# Shaping a minibinder to the surface of dCMP deaminase

On bacterial dCMP deaminase, a helix bearing aromatic and charged side chains lies beside an exposed strand, with loops and a second helix nearby. A 63-residue minibinder covers this surface with a three-stranded sheet.

The target sequence: MTPPRVRPDWDEYFFNITLEVARRASCLRRQIGAIVVRDKRIIATGYNGAPPGVRSSMEIGSCLRDERGIASGTHHEICRGLHAEQNAILQAARFGTSAQGSTLYCTHQPCSICAKIIIGAGIVEVKYLYGYPDTLTQQYFAEAGIPCHHSSHPRGGSNQ

The starting binder: MYKVEVKILRHEDIYHVLVFVYDDDNDIRNEVFVFDFDDSYSEEEVKRKGDELAERLLERFNR

Structure prediction before any mutation:
């Protein structure tokens, strides 16, 4: 019997951590998480949530996007919470650690607004588990030369 | 008042210590910090250092 290959799947490990982070979100809609990794070190984490001092969906008792029937990934200015990717990059910035040269792991595909922020932060690679490819997001990453990979592992919930 | 929860994960030669900082009602102020230790540290040392780092973070958040 051939033993397993020597290289453990770091992507699976980091996705498991990303999912742990996502579980801290108390959003009425979805639990979304992100981590920023460089050289096997986790530089920053984030999950979707309102900024400090801004009323959360819990305080209002509903999500504005659900009240207006707005599809996920559109009209982001209506949502009270920041996206997980935004919060992770902001954590790095608040604590003085550059995201330059890092890989971003997300539970969900970044929207086109987050894609621009991710590029601007100097992130060089993006990996995600769930969501449909967004044409504009893919265009921005392609123009910036940033690979954006949809995981095909069973734990990621995607095949193909 | 903020609280802290510590979870230690290991993969290959790196420990990742996750420190969850949250308030009593588990509201919007949860943050997750990660501290990395290579395998020159024993598991006991990682746990002790992780608890120390978590305590310092908790002090900063309750200031």
């Amino acid at each position: 019997m051939t033993p397993p290959r020597v290289r453990p799947d770091w992507d699976e490990y980091f996705f498991n951590i990303t999912l742990e982070v996502a579980r801290r979100a108390s959003c009425l809609r979805r639990q979304i998480g992100a981590i920023v990794v460089r050289d096997k070190r986790i530089i920053a984490t984030g999950y979707n949530g309102a900024p400090p001092g801004v009323r959360s969906s819990m305080e209002i008792g509903s999500c504005l996007r659900d009240e207006r029937g707005i599809a996920s990934g559109t009209h982001h200015e209506i949502c009270r919470g920041l996206h997980a990717e935004q919060n992770a990059i902001l954590q790095a910035a608040r604590f003085g650690t550059s995201a330059q040269g890092s890989t971003l792991y997300c539970t969900h595909q970044p929207c086109s607004i987050c894609a621009k922020i991710i590029i601007g932060a100097g992130i060089v690679e993006v990996k995600y588990l769930y969501g449909y490819p967004d044409t504009l997001t893919q265009q921005y990453f392609a123009e910036a030369g940033i690979p954006c990979h949809h995981s095909s592992h069973p734990r990621g919930g995607s095949n193909q | 008042m903020y609280k802290v929860e510590v979870k230690i994960l290991r993969h290959e030669d790196i420990y990742h210590v996750l420190v969850f900082v949250y308030d009593d009602d588990n509201d919007i102020r949860n943050e997750v910090f990660v501290f990395d230790f290579d395998d020159s540290y024993s598991e006991e040392e990682v746990k002790r250092k992780g608890d120390e780092l978590a305590e310092r973070l908790l002090e900063r958040f309750n200031r």

Structures and outcomes here are all computed, with each verdict coming from a predicted interface rather than an experiment. Each variant is made from the template, the best design so far, and compared with it. Target residues are marked as such; all others belong to the binder.

## The edges of the sheet

What happens with arginine in place of Glu5, which forms a salt bridge with target Arg24, and aspartate in place of Asn30, which rests against target Tyr47 and hydrogen-bonds to it through the backbone? The variant ranks worse. It has no reliable pose, though repulsion between the two arginines may contribute.

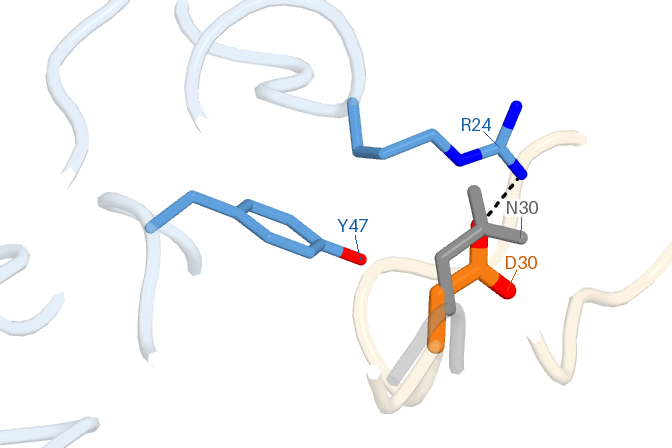
Aspartate in place of Asn30 near target Arg24 and Tyr47, with the old side chain gray, the new one orange and target residues blue. These views use one predicted model apiece and draw its polar contacts as dashes; a bond that most other predictions lack is treated as absent in the text.

How about isoleucine in place of Glu12, which hydrogen-bonds to target Trp10, and asparagine in place of Phe33, which lies against target Gln91 and Phe95? This pair scores far below the template and cannot be placed confidently. Losing either a polar partner or an aromatic surface could be responsible.

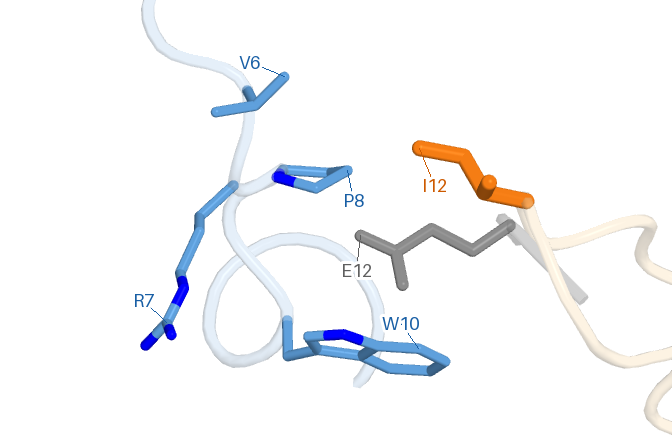
Isoleucine in place of Glu12, overlaid on the template's pose near target Pro8 and Trp10.

What does tryptophan do in place of His11, which nestles among target Pro8, Trp10 and Tyr13? It is predicted to diminish binding sharply. No dependable pose emerges, and the double ring may be too bulky for this niche.

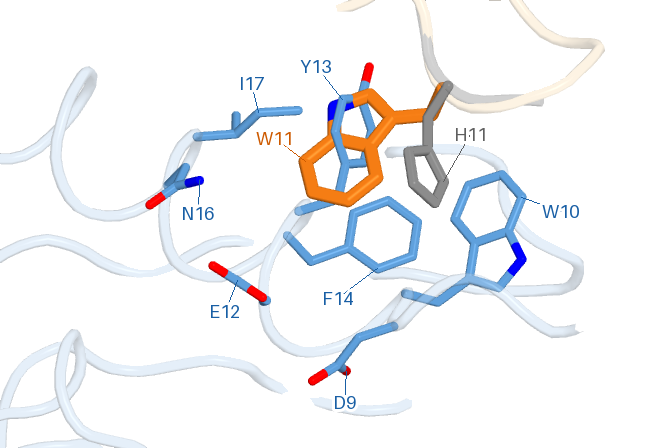
Tryptophan in place of His11, overlaid on the template's pose near target Trp10 and Tyr13.

And isoleucine in place of Val32, which touches target Val21 and makes backbone hydrogen bonds to target Thr45 and Gln91? The edit is disfavored by the calculation. Isoleucine keeps those contacts and also reaches target Arg24 and Tyr47, so the contacts do not explain the result.

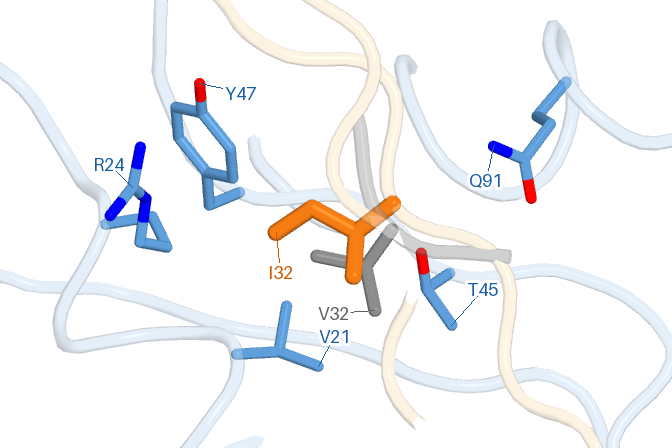
Isoleucine in place of Val32, among target Val21, Arg24, Thr45 and Tyr47.

## The face of the sheet and its loops

What follows from aspartate in place of Glu5, arginine in place of His11, histidine in place of Phe20 and leucine in place of Val34? Glu5 and Phe20 meet target Arg24, His11 fills the niche by target Trp10, and Val34 touches target Ile42. The combination ranks far worse. Its placement is uncertain, and no single edit can be blamed.

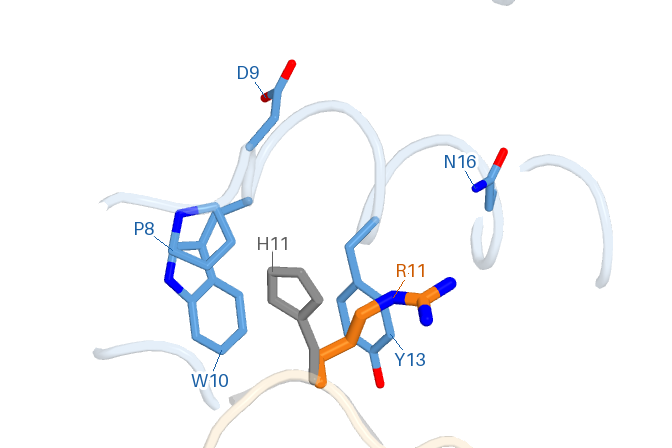
Arginine in place of His11, overlaid on the template's pose near target Pro8, Trp10 and Tyr13.

What about aspartate in place of Glu12, leucine in place of Phe20, asparagine in place of Asp27 and tyrosine in place of Phe37? The first two contact target Trp10 and Arg24 respectively, Asp27 has no regular partner, and Phe37 grazes target Arg41. The set is strongly disfavored by the calculation. Without a trustworthy pose, reduced reach at positions 12 and 20 is only a possible cause.

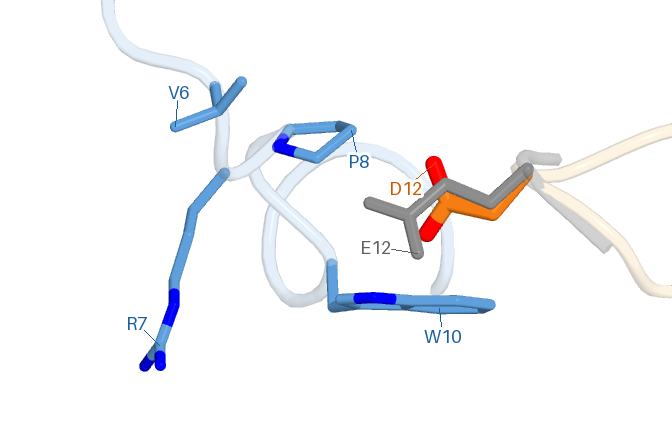
Aspartate in place of Glu12, overlaid on the template's pose near target Arg7 and Trp10.

How does phenylalanine fare in place of Arg10, which only brushes target Tyr13? It scores below the template and leaves the pose unresolved. That faint original contact offers little explanation.

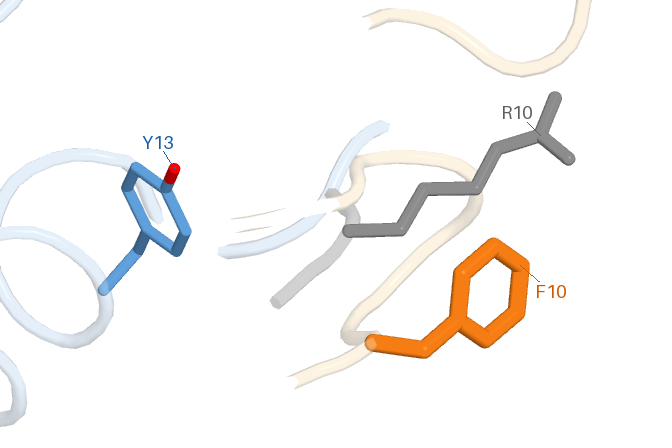
Phenylalanine in place of Arg10, beside target Tyr13.

What comes of asparagine in place of Asp23, a loop residue with no lasting target contact? The variant ranks better and becomes the template. Asn23 has no steady partner either; removing a negative charge might help the acidic loop settle, but the contacts give no direct explanation.

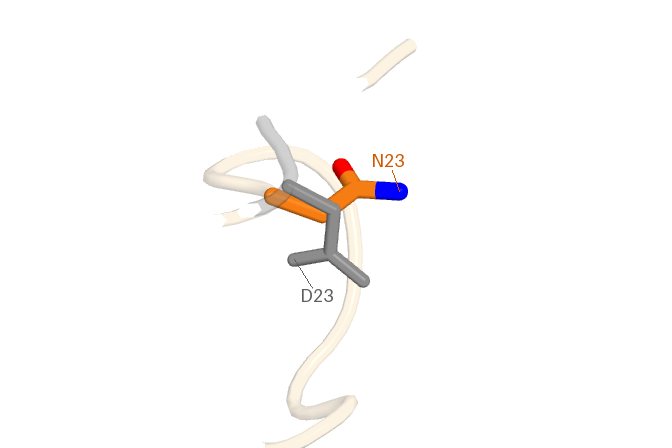
Asparagine in place of Asp23, with no target residue close enough to draw.

What happens with phenylalanine in place of His16, histidine in place of Tyr22, lysine in place of Arg29 and glutamate in place of Asp36? His16 hydrogen-bonds to target Tyr13 and the backbone of target Lys40, and Asp36 to the backbone of target Ile42. Arg29 skims target Tyr47, while Tyr22 makes no steady contact. These edits are predicted to diminish binding greatly, and no clear pose results. Phenylalanine cannot make histidine's hydrogen bonds, and glutamate may overshoot its partner, though neither is tested alone.

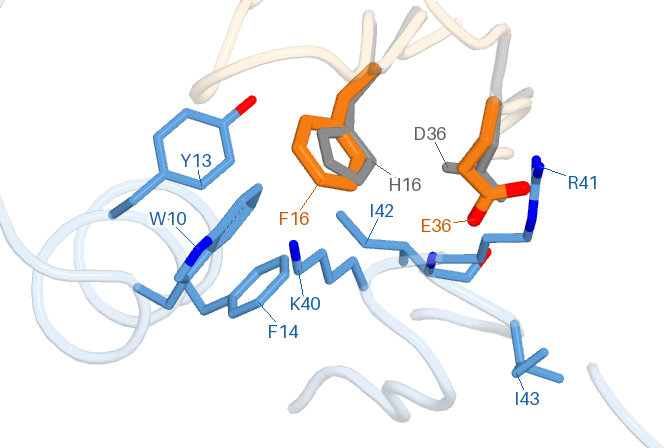
Phenylalanine in place of His16 and glutamate in place of Asp36, overlaid on the template's pose near target Tyr13, Lys40 and Ile42.

How about isoleucine in place of Leu9, leucine in place of His11, histidine in place of Asp27 and lysine in place of Ile28? Leu9 sits against target Tyr13 and Ile17, and His11 now hydrogen-bonds to the backbone of target Pro8. Asp27 grazes target Ser26 and Met58, and Ile28 target Glu59. The result scores far below the template, with no reliable placement. Leucine's inability to replace the His11 hydrogen bond is one candidate reason.

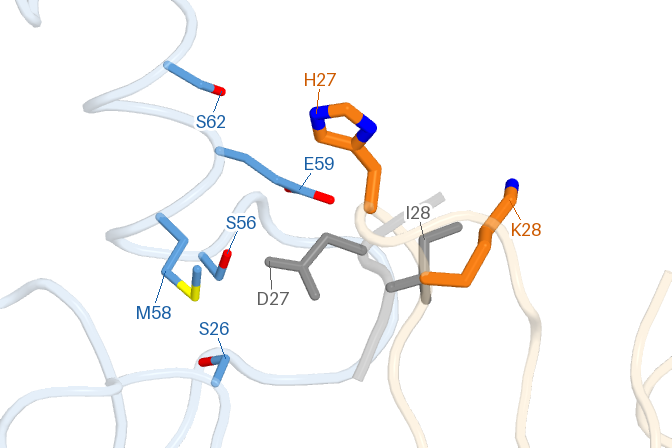
Histidine in place of Asp27 and lysine in place of Ile28, overlaid on the template's pose near target Ser26, Met58 and Glu59.

## The outer strands and the loop between the second and third

What does the pairing of lysine in place of Arg10 and asparagine in place of Asp36 do? Arg10 lightly touches target Tyr13, while Asp36 leans on target Arg41 and bonds to the backbone of target Ile42. The pair is favored by the calculation, and both edits join the template. Their own contacts persist. Elsewhere, Ile28 gains packing and a backbone hydrogen bond with target Gly53, while Phe20 loses target Glu20 and Val32 loses target Val21. A small shift in seating may underlie the gain, but neither edit can take sole credit.

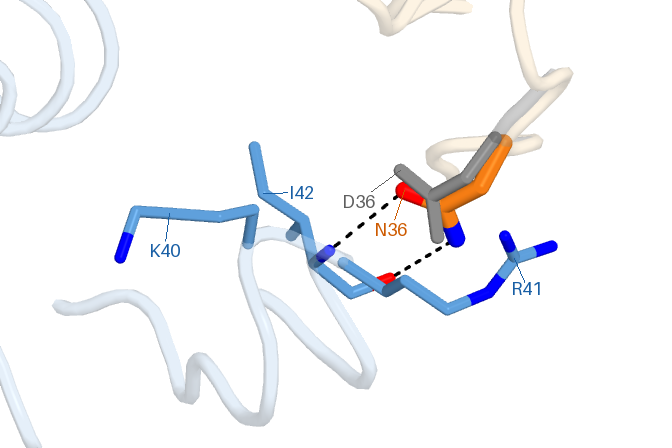
Asparagine in place of Asp36, beside target Lys40, Arg41 and Ile42.

On this template, where Val32 rests against target Thr45, how does isoleucine in place of Val32 fare? It ranks about the same. Isoleucine reaches target Val21, Arg24 and Tyr47, and Phe20 regains target Glu20, but Asp27 loses a hydrogen bond to target Ser26. These changes may offset each other.

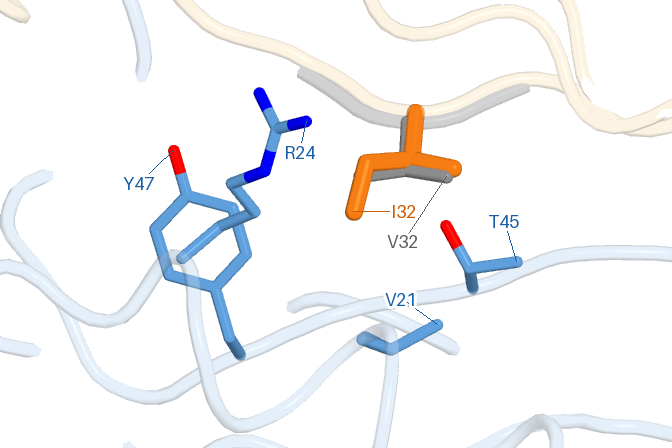
Isoleucine in place of Val32, near target Val21, Arg24, Thr45 and Tyr47.

What about aspartate in place of Glu5, tyrosine in place of His11, valine in place of Ile14 and tryptophan in place of Asp27? Glu5 pairs with target Arg24, His11 occupies its niche, Ile14 touches target Trp10, Lys40 and Arg41, and Asp27 bonds to target Ser26 and Ser56. The variant scores roughly level with the template and is not kept. Asp5 preserves the salt bridge and Tyr11 bonds to the backbone of target Pro8 and Asp9, perhaps balancing the much fainter contacts of Val14 and Trp27.

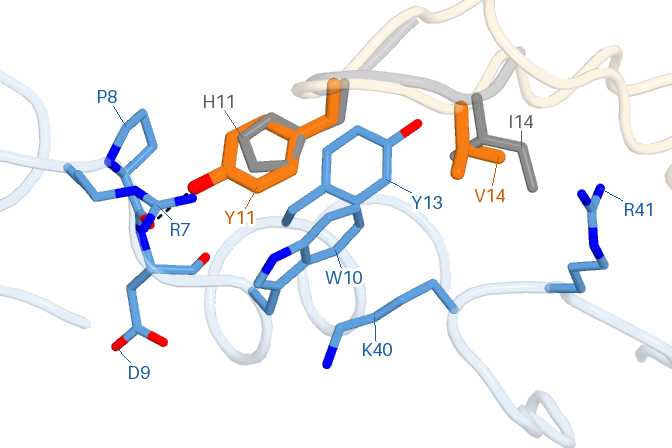
Tyrosine in place of His11 and valine in place of Ile14, near target Pro8, Asp9, Trp10 and Lys40.

What follows from phenylalanine in place of Glu12, methionine in place of both Arg29 and Arg60, and isoleucine in place of Val32? Glu12 lies against target Trp10, Arg29 brushes target Pro52 and Gly53, Val32 meets target Thr45, and Arg60 has no steady partner. Predicted binding is about unchanged, so the template stays. Phe12 adds target Arg7, Met29 finds target Arg24 and Tyr47, Ile32 reaches target Val21, and Met60 meets target Phe95. Asp27 loses its bonds to the target serines, which may cancel the gains.

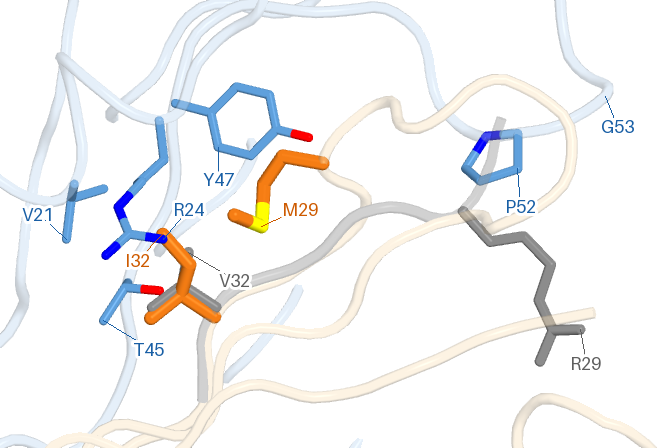
Isoleucine in place of Val32 and methionine in place of Arg29, near target Val21, Arg24 and Tyr47.

And isoleucine in place of Phe33, whose ring lies against target Phe95? The calculation has no clear preference, and Phe33 stays. Isoleucine touches the same residue, suggesting that a nonpolar side chain can serve here without a ring.

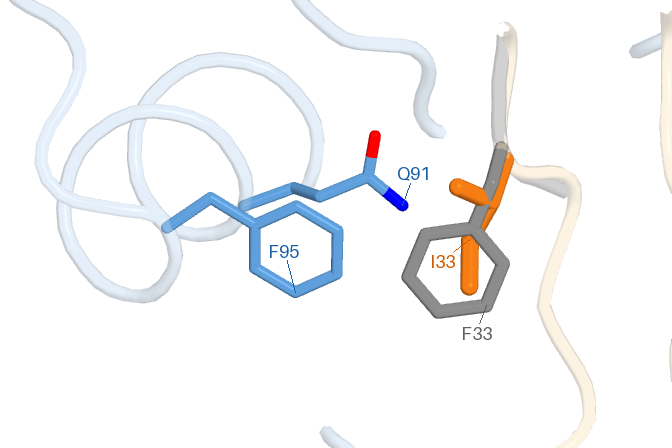
Isoleucine in place of Phe33, beside target Gln91 and Phe95.

What happens with histidine in place of Leu9, glutamate in place of Ile28, isoleucine in place of Val32 and glutamine in place of Arg63? Leu9 contacts target Tyr13 and Ile17, Ile28 target Gly53 and Glu59, and Val32 target Thr45, while Arg63 has no regular partner. The set is predicted to boost binding and becomes the template. His9 keeps the packing and adds a hydrogen bond to target Glu20. Glu28 retains the backbone bond to target Gly53 and forms a salt bridge with target Arg55. Ile32 spreads onto target Val21, Arg24 and Tyr47, and Gln63 remains unengaged. The new polar pairs are plausible contributors, since Ile32 alone brought no gain, but their effects are not isolated.

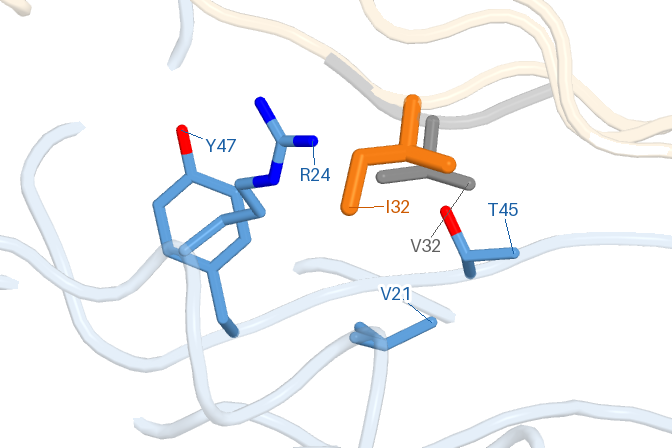
Isoleucine in place of Val32, surrounded by target Val21, Arg24, Thr45 and Tyr47.

## The whole interface

This last variant is the best overall and ranks far better than the start, with a confidently predicted interface. It carries His9, Lys10, Asn23, Glu28, Ile32, Asn36 and Gln63.

Its sequence: MYKVEVKIHKHEDIYHVLVFVYNDDNDERNEIFVFNFDDSYSEEEVKRKGDELAERLLERFNQ

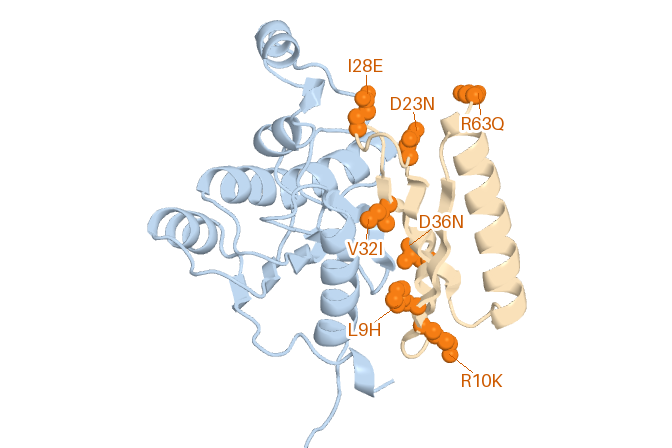
The final complex, with the target pale blue, the binder pale orange and side chains that differ from the start as orange spheres.

Around target Trp10 and Tyr13, the predictions favor modest rings that can both pack and hydrogen-bond: histidines at 9, 11 and 16, supported by Glu12 and Ile14. They also favor complementary charges, with Glu5, Lys7, Glu28 and Glu31 facing target Arg24, Glu20, Arg55 and Arg94 respectively. Along the third strand, the preferred pattern is backbone hydrogen bonding at 32, nonpolar side chains from 32 to 34, and a short polar one at 36 that reaches the backbone of target Ile42.

The calculations argue against tryptophan at 11 and phenylalanine at 10. Less certainly, because these edits come in groups, they discourage reversing the charge at 5, removing hydrogen bonding at 11 or 16, replacing Phe20, or making 33 polar. Extra packing alone, as isoleucine at 32 shows, does not ensure better predicted binding.